Q: An arginine on a short helix of the target sits between two acidic side chains of an antibody Fv. The target is a C-C motif chemokine from a cartilaginous fish.

Target: MSALRKLVVTLLFSMLMLNMLDDSAFALDCCLRYSNKRLPFRLISGYVQQQSNEICDIDAIVFYTVGDQAICANPDSRWVKVALKLMSKKLEEMSLD

Starting Fv: VH: QVQLQQSGAELVRPGTSVKISCKASGYDFSRGLMGWVKQRPGHGLEWIGDITPRNGKTNYNEKFKGKATLTADTSSSTAYMQLSSLTSEDSAVYFCATEIYDTTYWGQGTTLTVSS VL: DIQMTQSSSSFSVSLGDRTTITCKASEDLHGYLAWFQQKPGNAPRLLISGSTDLETGVPSRFSGSGSGKDYTLSITSLQTEDVATYYCQQTKTKVLTFGGGTKLEIK

Predicted structure:
Amino acid sequence: MSALRKLVVTLLFSMLMLNMLDDSAFALDCCLRYSNKRLPFRLISGYVQQQSNEICDIDAIVFYTVGDQAICANPDSRWVKVALKLMSKKLEEMSLD
Amino acid sequence: QVQLQQSGAELVRPGTSVKISCKASGYDFSRGLMGWVKQRPGHGLEWIGDITPRNGKTNYNEKFKGKATLTADTSSSTAYMQLSSLTSEDSAVYFCATEIYDTTYWGQGTTLTVSS
Amino acid sequence: DIQMTQSSSSFSVSLGDRTTITCKASEDLHGYLAWFQQKPGNAPRLLISGSTDLETGVPSRFSGSGSGKDYTLSITSLQTEDVATYYCQQTKTKVLTFGGGTKLEIK
């Protein structure tokens, strides 16, 4: 309601849009479209699963790189399924050590 | 637009150390992974290691542990490789290379000659 | 470490011909393989990532294929500017490894 609240919301939204300068389909803290790039397994530091909702209307795997960048990946892509399988195997091996 | 500018050629004596620099421009240095590669005359390419400038984390080829030390200065967008206890086997061209997503960009190379 | 083998160290190929360069890994790479071109006096240049993904600005006569342990770089209609050494690189593990290189020459 206040002008300050509107200004803060506008600034936050603008800063989110500026973060898309990294060829990211990532906005509003979610993926809006998929990257066309295959991310090397060695550069993946982690991931989260995005389920579609009213704002973020696609399912995605959000990979995070060692450089702390978000990469939006299609869960149905073969390379994504392979990457997730390798991540799962790596974590299992670390727990056995 | 991405550019990696390496320091100039070095002629050094055995047993000394050398520090090669790689200055990055045209991208956010903290987001890349900076690697280093050795190429001896008549030999192929050999990965030395890499550094994540954002947090200073390194991965080394076991062959180069104790030989190479990788550092990065995010304020100057510059990566460094120090080679210690130099021998004639260290004479080579050394490249820095940054990985950004699925793309790799290379420096121009730095020739190191270790001569008595 | 994953060992990368390029069985041929050099080829002589006629201008305009098709050629292939092969690369074999000691374990399954799951497509995590790159191809680089290097001309004398220059740094390597990325041609293909993810075994098949052509880098921006690389001519379409270059293509990559393969799976598991066996990968191939193909060059159709060879040009004089394609005279170079070609390296494969596995990108699966933390420590990268290269093949020994294949030098391509014109007859």

How do they meet?

A: All structures and binding changes here are computed, not measured. Numbering is sequential along each chain, and residues not marked heavy or light are the target's. That arginine, R42, forms salt bridges with heavy D50 and heavy E99. The heavy chain also covers L43 and the V66 to I71 stretch, while the light chain meets R38, P40, F41, V82 and L86. Each mutant is compared with the working design, the best so far.

Q: What does heavy D102S + light L96F do?

A: Predicted binding is reduced. Originally, heavy D102 grazes K37, R38 and P40, and light L96 rests against R42. The mutant has no reliable pose, so the cause is unclear.

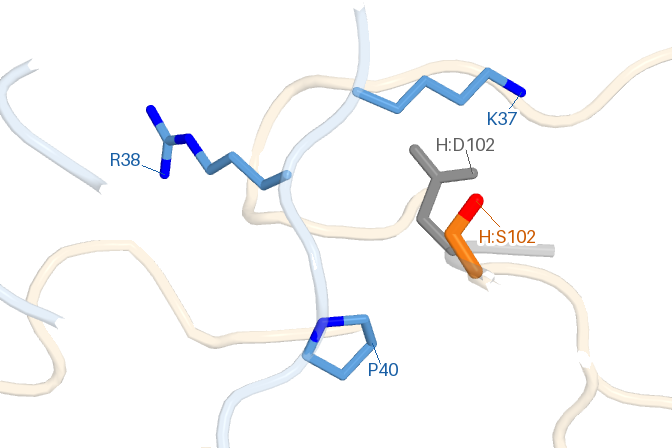
Heavy D102S near K37, R38 and P40, with the old side chain gray, the new one orange and target residues blue. The close-ups each come from a single predicted structure, whose polar contacts are dashed; some don't hold up in repeat predictions, and the text doesn't count them.

Q: And heavy S30P + heavy R31W + light Y32V?

A: Predicted affinity is lower. Heavy S30 starts at the fringe by G67, heavy R31 against Q69, and light Y32 against P40, F41 and L86. Valine may be too small for that nonpolar patch, but the new pose is uncertain and three edits are mixed.

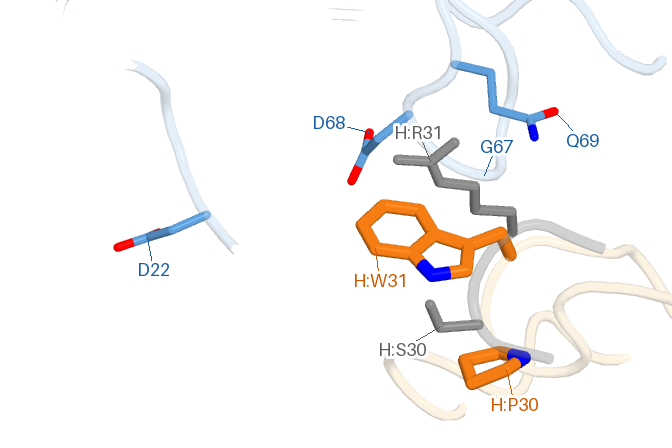
Heavy R31W and heavy S30P with G67, D68 and Q69.

Q: Heavy R54T + heavy Y101K + light L96M?

A: These are predicted to diminish binding. Threonine cannot keep heavy R54's salt bridge to D68, and lysine puts a charge where heavy Y101 touches K37, Q69 and I71. Light L96's neighbor R42 could also be affected, but no trustworthy pose settles it.

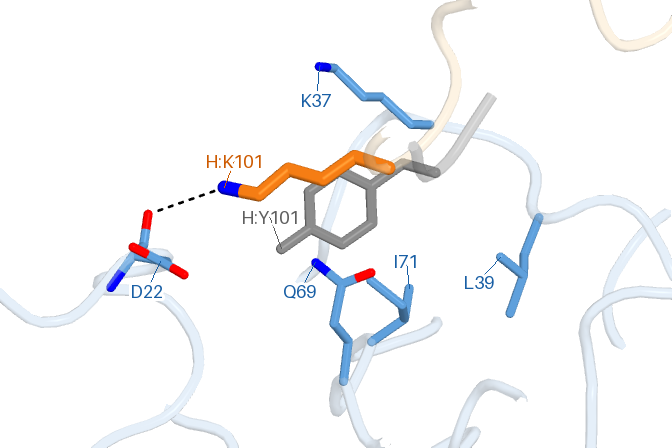
Heavy Y101K with K37, L39, Q69 and I71.

Q: What about heavy D50E + heavy D102Q + light T91Y?

A: Predicted binding is essentially unchanged. Heavy E50 keeps the R42 salt bridge, heavy Q102 hydrogen-bonds to S35 and the K37 backbone, and light Y91 meets P40. However, heavy Y101 loses Q69 and I71, so gains and losses may cancel. The starting design stays.

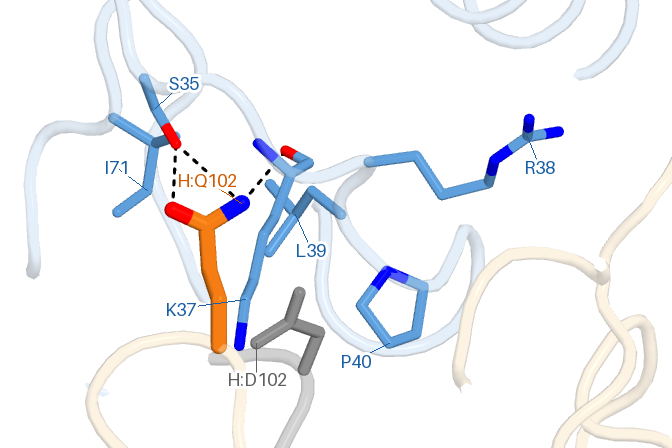
Heavy D102Q with S35, K37 and I71.

Q: Light H30K alone, in CDR-L1?

A: It lowers predicted affinity. The histidine lies against V82 and L86 on a target helix. A charged, flexible lysine plausibly suits that greasy surface less, though its placement is uncertain.

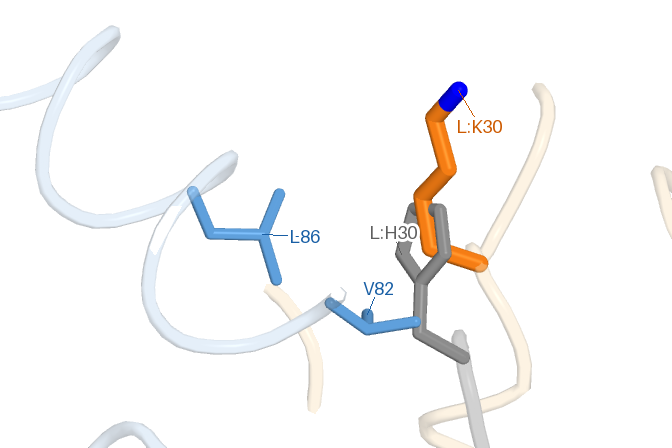
Light H30K beside V82 and L86.

Q: Heavy R54E, in CDR-H2?

A: Predicted binding is reduced. The arginine pairs with D68, so glutamate would turn attraction into repulsion. That is an inference, as no dependable pose emerges.

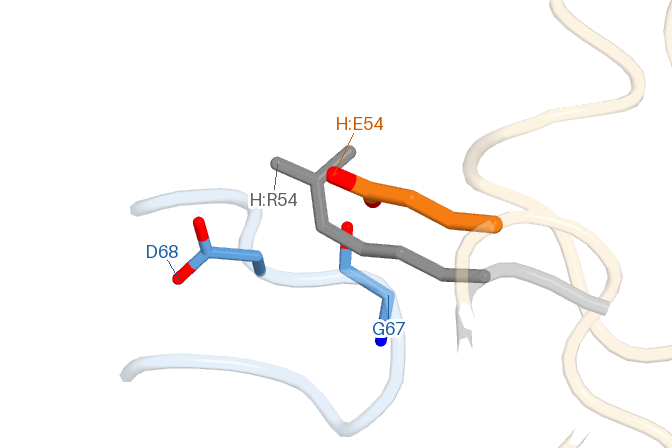
Heavy R54E beside G67 and D68.

Q: How does heavy D50N + light L96D fare?

A: Predicted affinity is about the same. Heavy N50 gives up the R42 salt bridge and light D96 makes one, so the arginine appears to swap one acidic partner for another. Neither edit is kept.

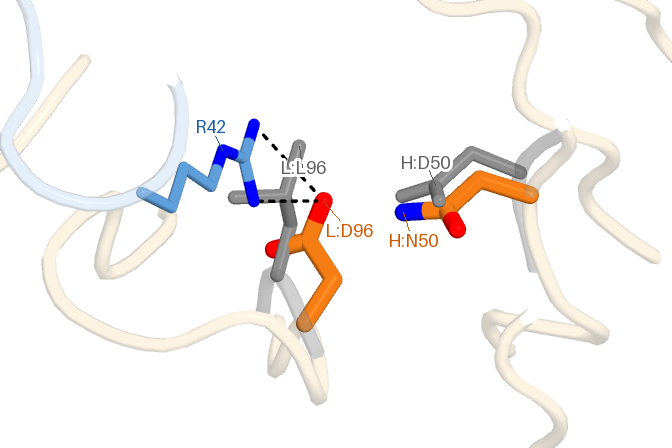
Light L96D and heavy D50N around R42.

Q: Heavy S30T + heavy Y101L?

A: Predicted binding is improved, and both enter the working design. Heavy T30 only brushes G67, as serine does. In CDR-H3, leucine gives up the tyrosine's hydrogen bond to Q69 and nestles against L39 and I71. That hydrophobic fit is the likelier cause, though the edits are not separated.

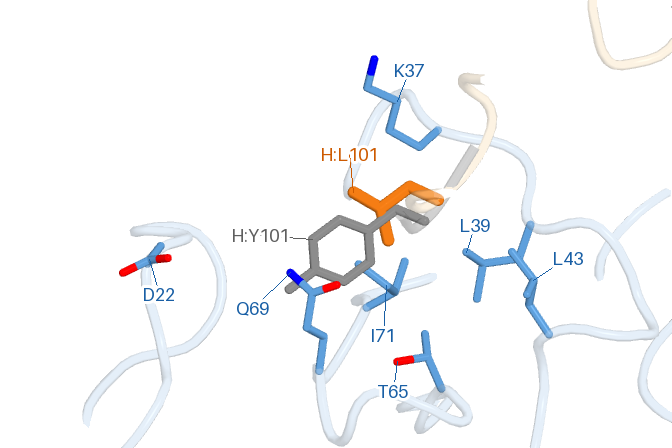
Heavy Y101L with L39, Q69 and I71.

Q: Heavy R31H + heavy L101G + light K92Y?

A: Predicted binding holds steady. Heavy H31 still touches Q69. Glycine abandons most of the leucine's packing, while light Y92 covers F41 and L86, which the lysine only skims. One may offset the other, and none is kept.

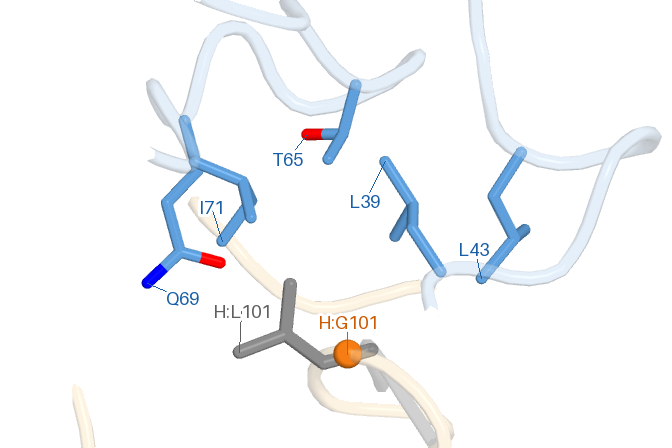
Heavy L101G with L39, L43 and I71.

Q: Heavy D28T + light H30Y?

A: The pair is predicted to boost binding and is carried forward. Heavy position 28 has no lasting contact either way. Light Y30 lies on V82 and L86 like the histidine, and its larger ring may cover them better.

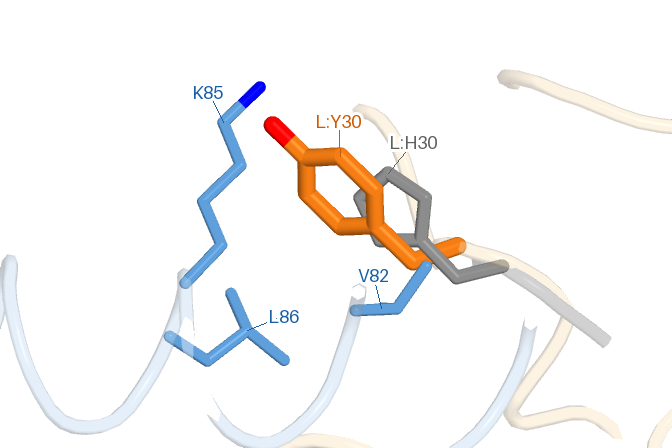
Light H30Y with V82, K85 and L86.

Q: Heavy R31H by itself?

A: Predicted affinity is unchanged. Histidine keeps the Q69 contact and adds a hydrogen bond, perhaps worth little because water competes for it. Heavy R31 stays.

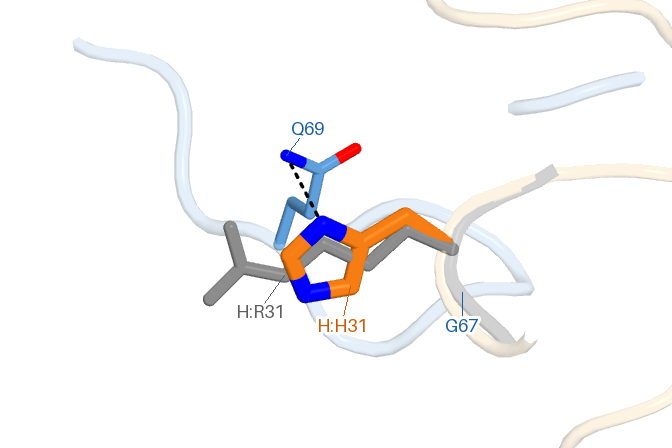
Heavy R31H beside G67 and Q69.

Q: Light Y30N + light G50A + light S51D?

A: Predicted affinity drops. Light N30 loses L86 and hardly reaches V82. Light A50 lacks the glycine's backbone hydrogen bond to R38, and light D51 loses the serine's faint touch there. Light T93 also releases R42. Any of these losses could contribute.

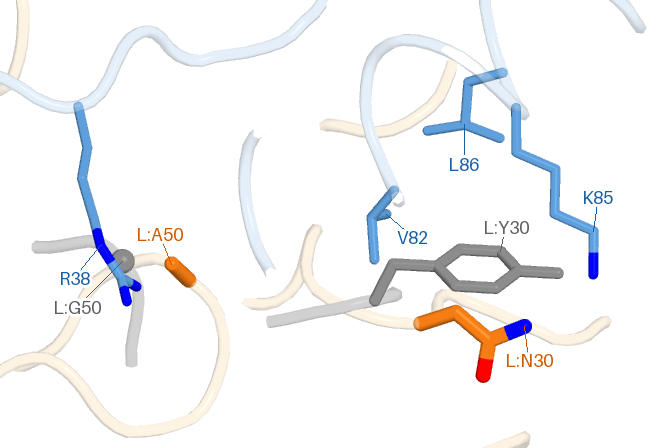
Light Y30N and light G50A with R38, V82 and L86.

Q: Light Y32F, in CDR-L1?

A: Predicted binding is greatly improved, and the edit joins the working design. The ring still meets P40, F41 and L86, so removing the hydroxyl may spare the cost of burying a polar group. Contacts also form elsewhere: heavy L33 with V66, heavy L101 with Q69, and light T91 with P40.

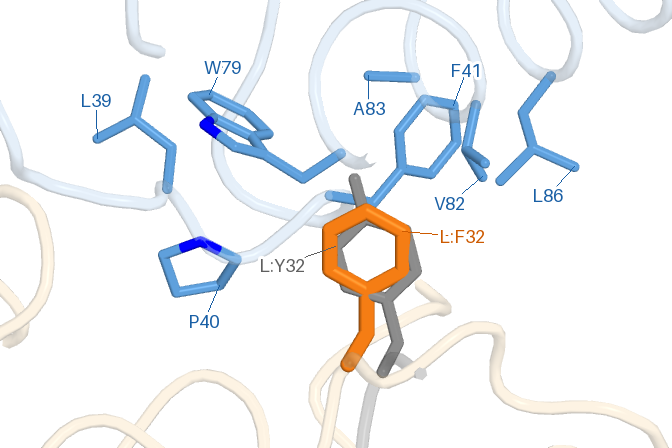
Light Y32F with P40, F41 and L86.

Q: Light G50D, in CDR-L2?

A: Predicted affinity is far lower. Aspartate touches R38 without forming a salt bridge, and the backbone hydrogen bond disappears. Heavy L33 loses V66, and heavy L101 loses L39 and Q69. Since the alanine mutant also lacks that bond, the position seems to leave little room for a side chain.

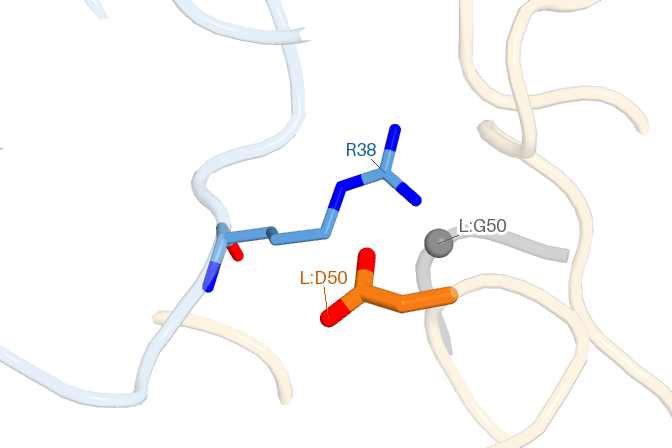
Light G50D beside R38.

Q: Heavy T52I + light L29I + light E55K?

A: Predicted affinity is higher, and all three are kept. Heavy I52 meets V66 as threonine does, but with a wholly nonpolar side chain. The light edits make no stable target contact, although nearby light T52 gains a hydrogen bond to R38. Credit cannot be assigned to one edit.

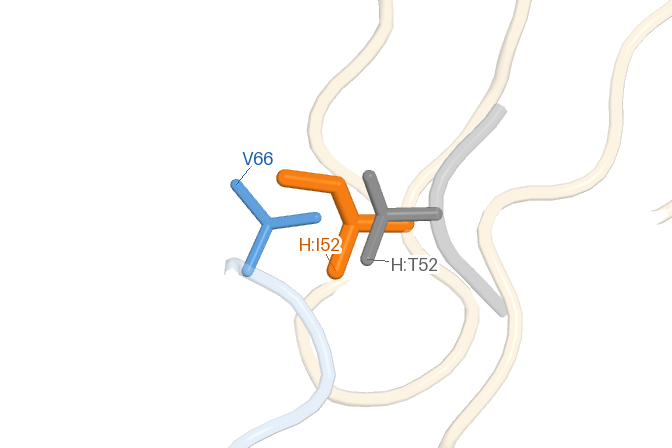
Heavy T52I beside V66.

Q: Heavy D102Q + light T52E + light L96D?

A: These are predicted to diminish binding sharply. Heavy Q102 still touches K37, but light E52 loses the R38 hydrogen bond, and light D53 loses its salt bridge to R38. Light D96 pairs with R42, while light K92's backbone bond there breaks. With heavy D50 present this time, a third acid may crowd R42, though the R38 losses could matter as much.

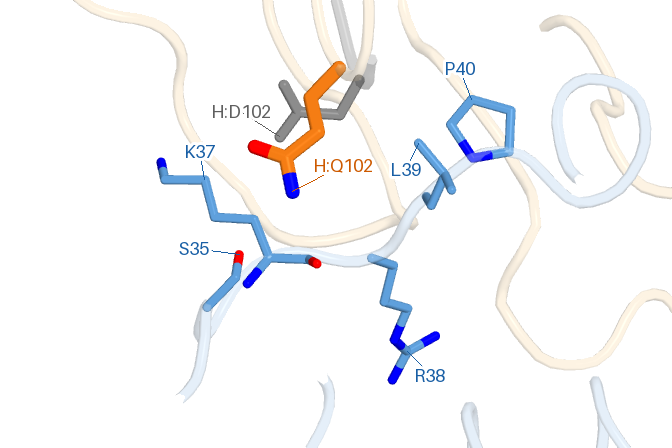
Heavy D102Q with K37, R38 and P40.

Q: Which design is best overall?

A: The one with heavy D28T + S30T + T52I + Y101L and light L29I + H30Y + Y32F + E55K. Its predicted binding is greatly improved over the start, with a confidently modelled interface.

Final Fv: VH: QVQLQQSGAELVRPGTSVKISCKASGYTFTRGLMGWVKQRPGHGLEWIGDIIPRNGKTNYNEKFKGKATLTADTSSSTAYMQLSSLTSEDSAVYFCATEILDTTYWGQGTTLTVSS VL: DIQMTQSSSSFSVSLGDRTTITCKASEDIYGFLAWFQQKPGNAPRLLISGSTDLKTGVPSRFSGSGSGKDYTLSITSLQTEDVATYYCQQTKTKVLTFGGGTKLEIK

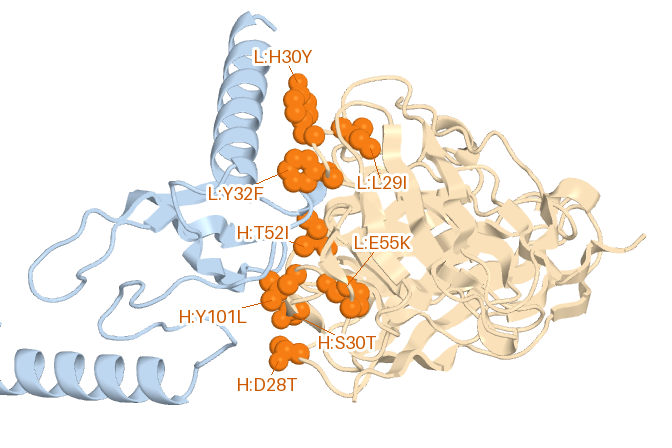
The final complex, with the target pale blue, the binder pale orange and the changed side chains as orange spheres.

Q: What does this target want from a binder?

A: The predictions favor two acids around R42, here heavy D50 and heavy E99, backed by light L96 and backbone hydrogen bonds from CDR-L3. R38 is best served by glycine at light 50, with light T52 and light D53 as polar partners.

The nonpolar surfaces favor matching side chains, most clearly phenylalanine at light 32 against P40, F41 and L86. With less certainty, they favor tyrosine at light 30 on V82 and L86, leucine at heavy 101 on L39 and I71, and isoleucine at heavy 52 on V66. Arginine remains preferred at heavy 54, though it ends up bonded to the V66 backbone instead of D68.

The predictions argue against lysine at light 30, glutamate at heavy 54 and aspartate at light 50, and possibly against a third acid at R42. An opposite charge nearby is not enough if placing it disturbs existing contacts.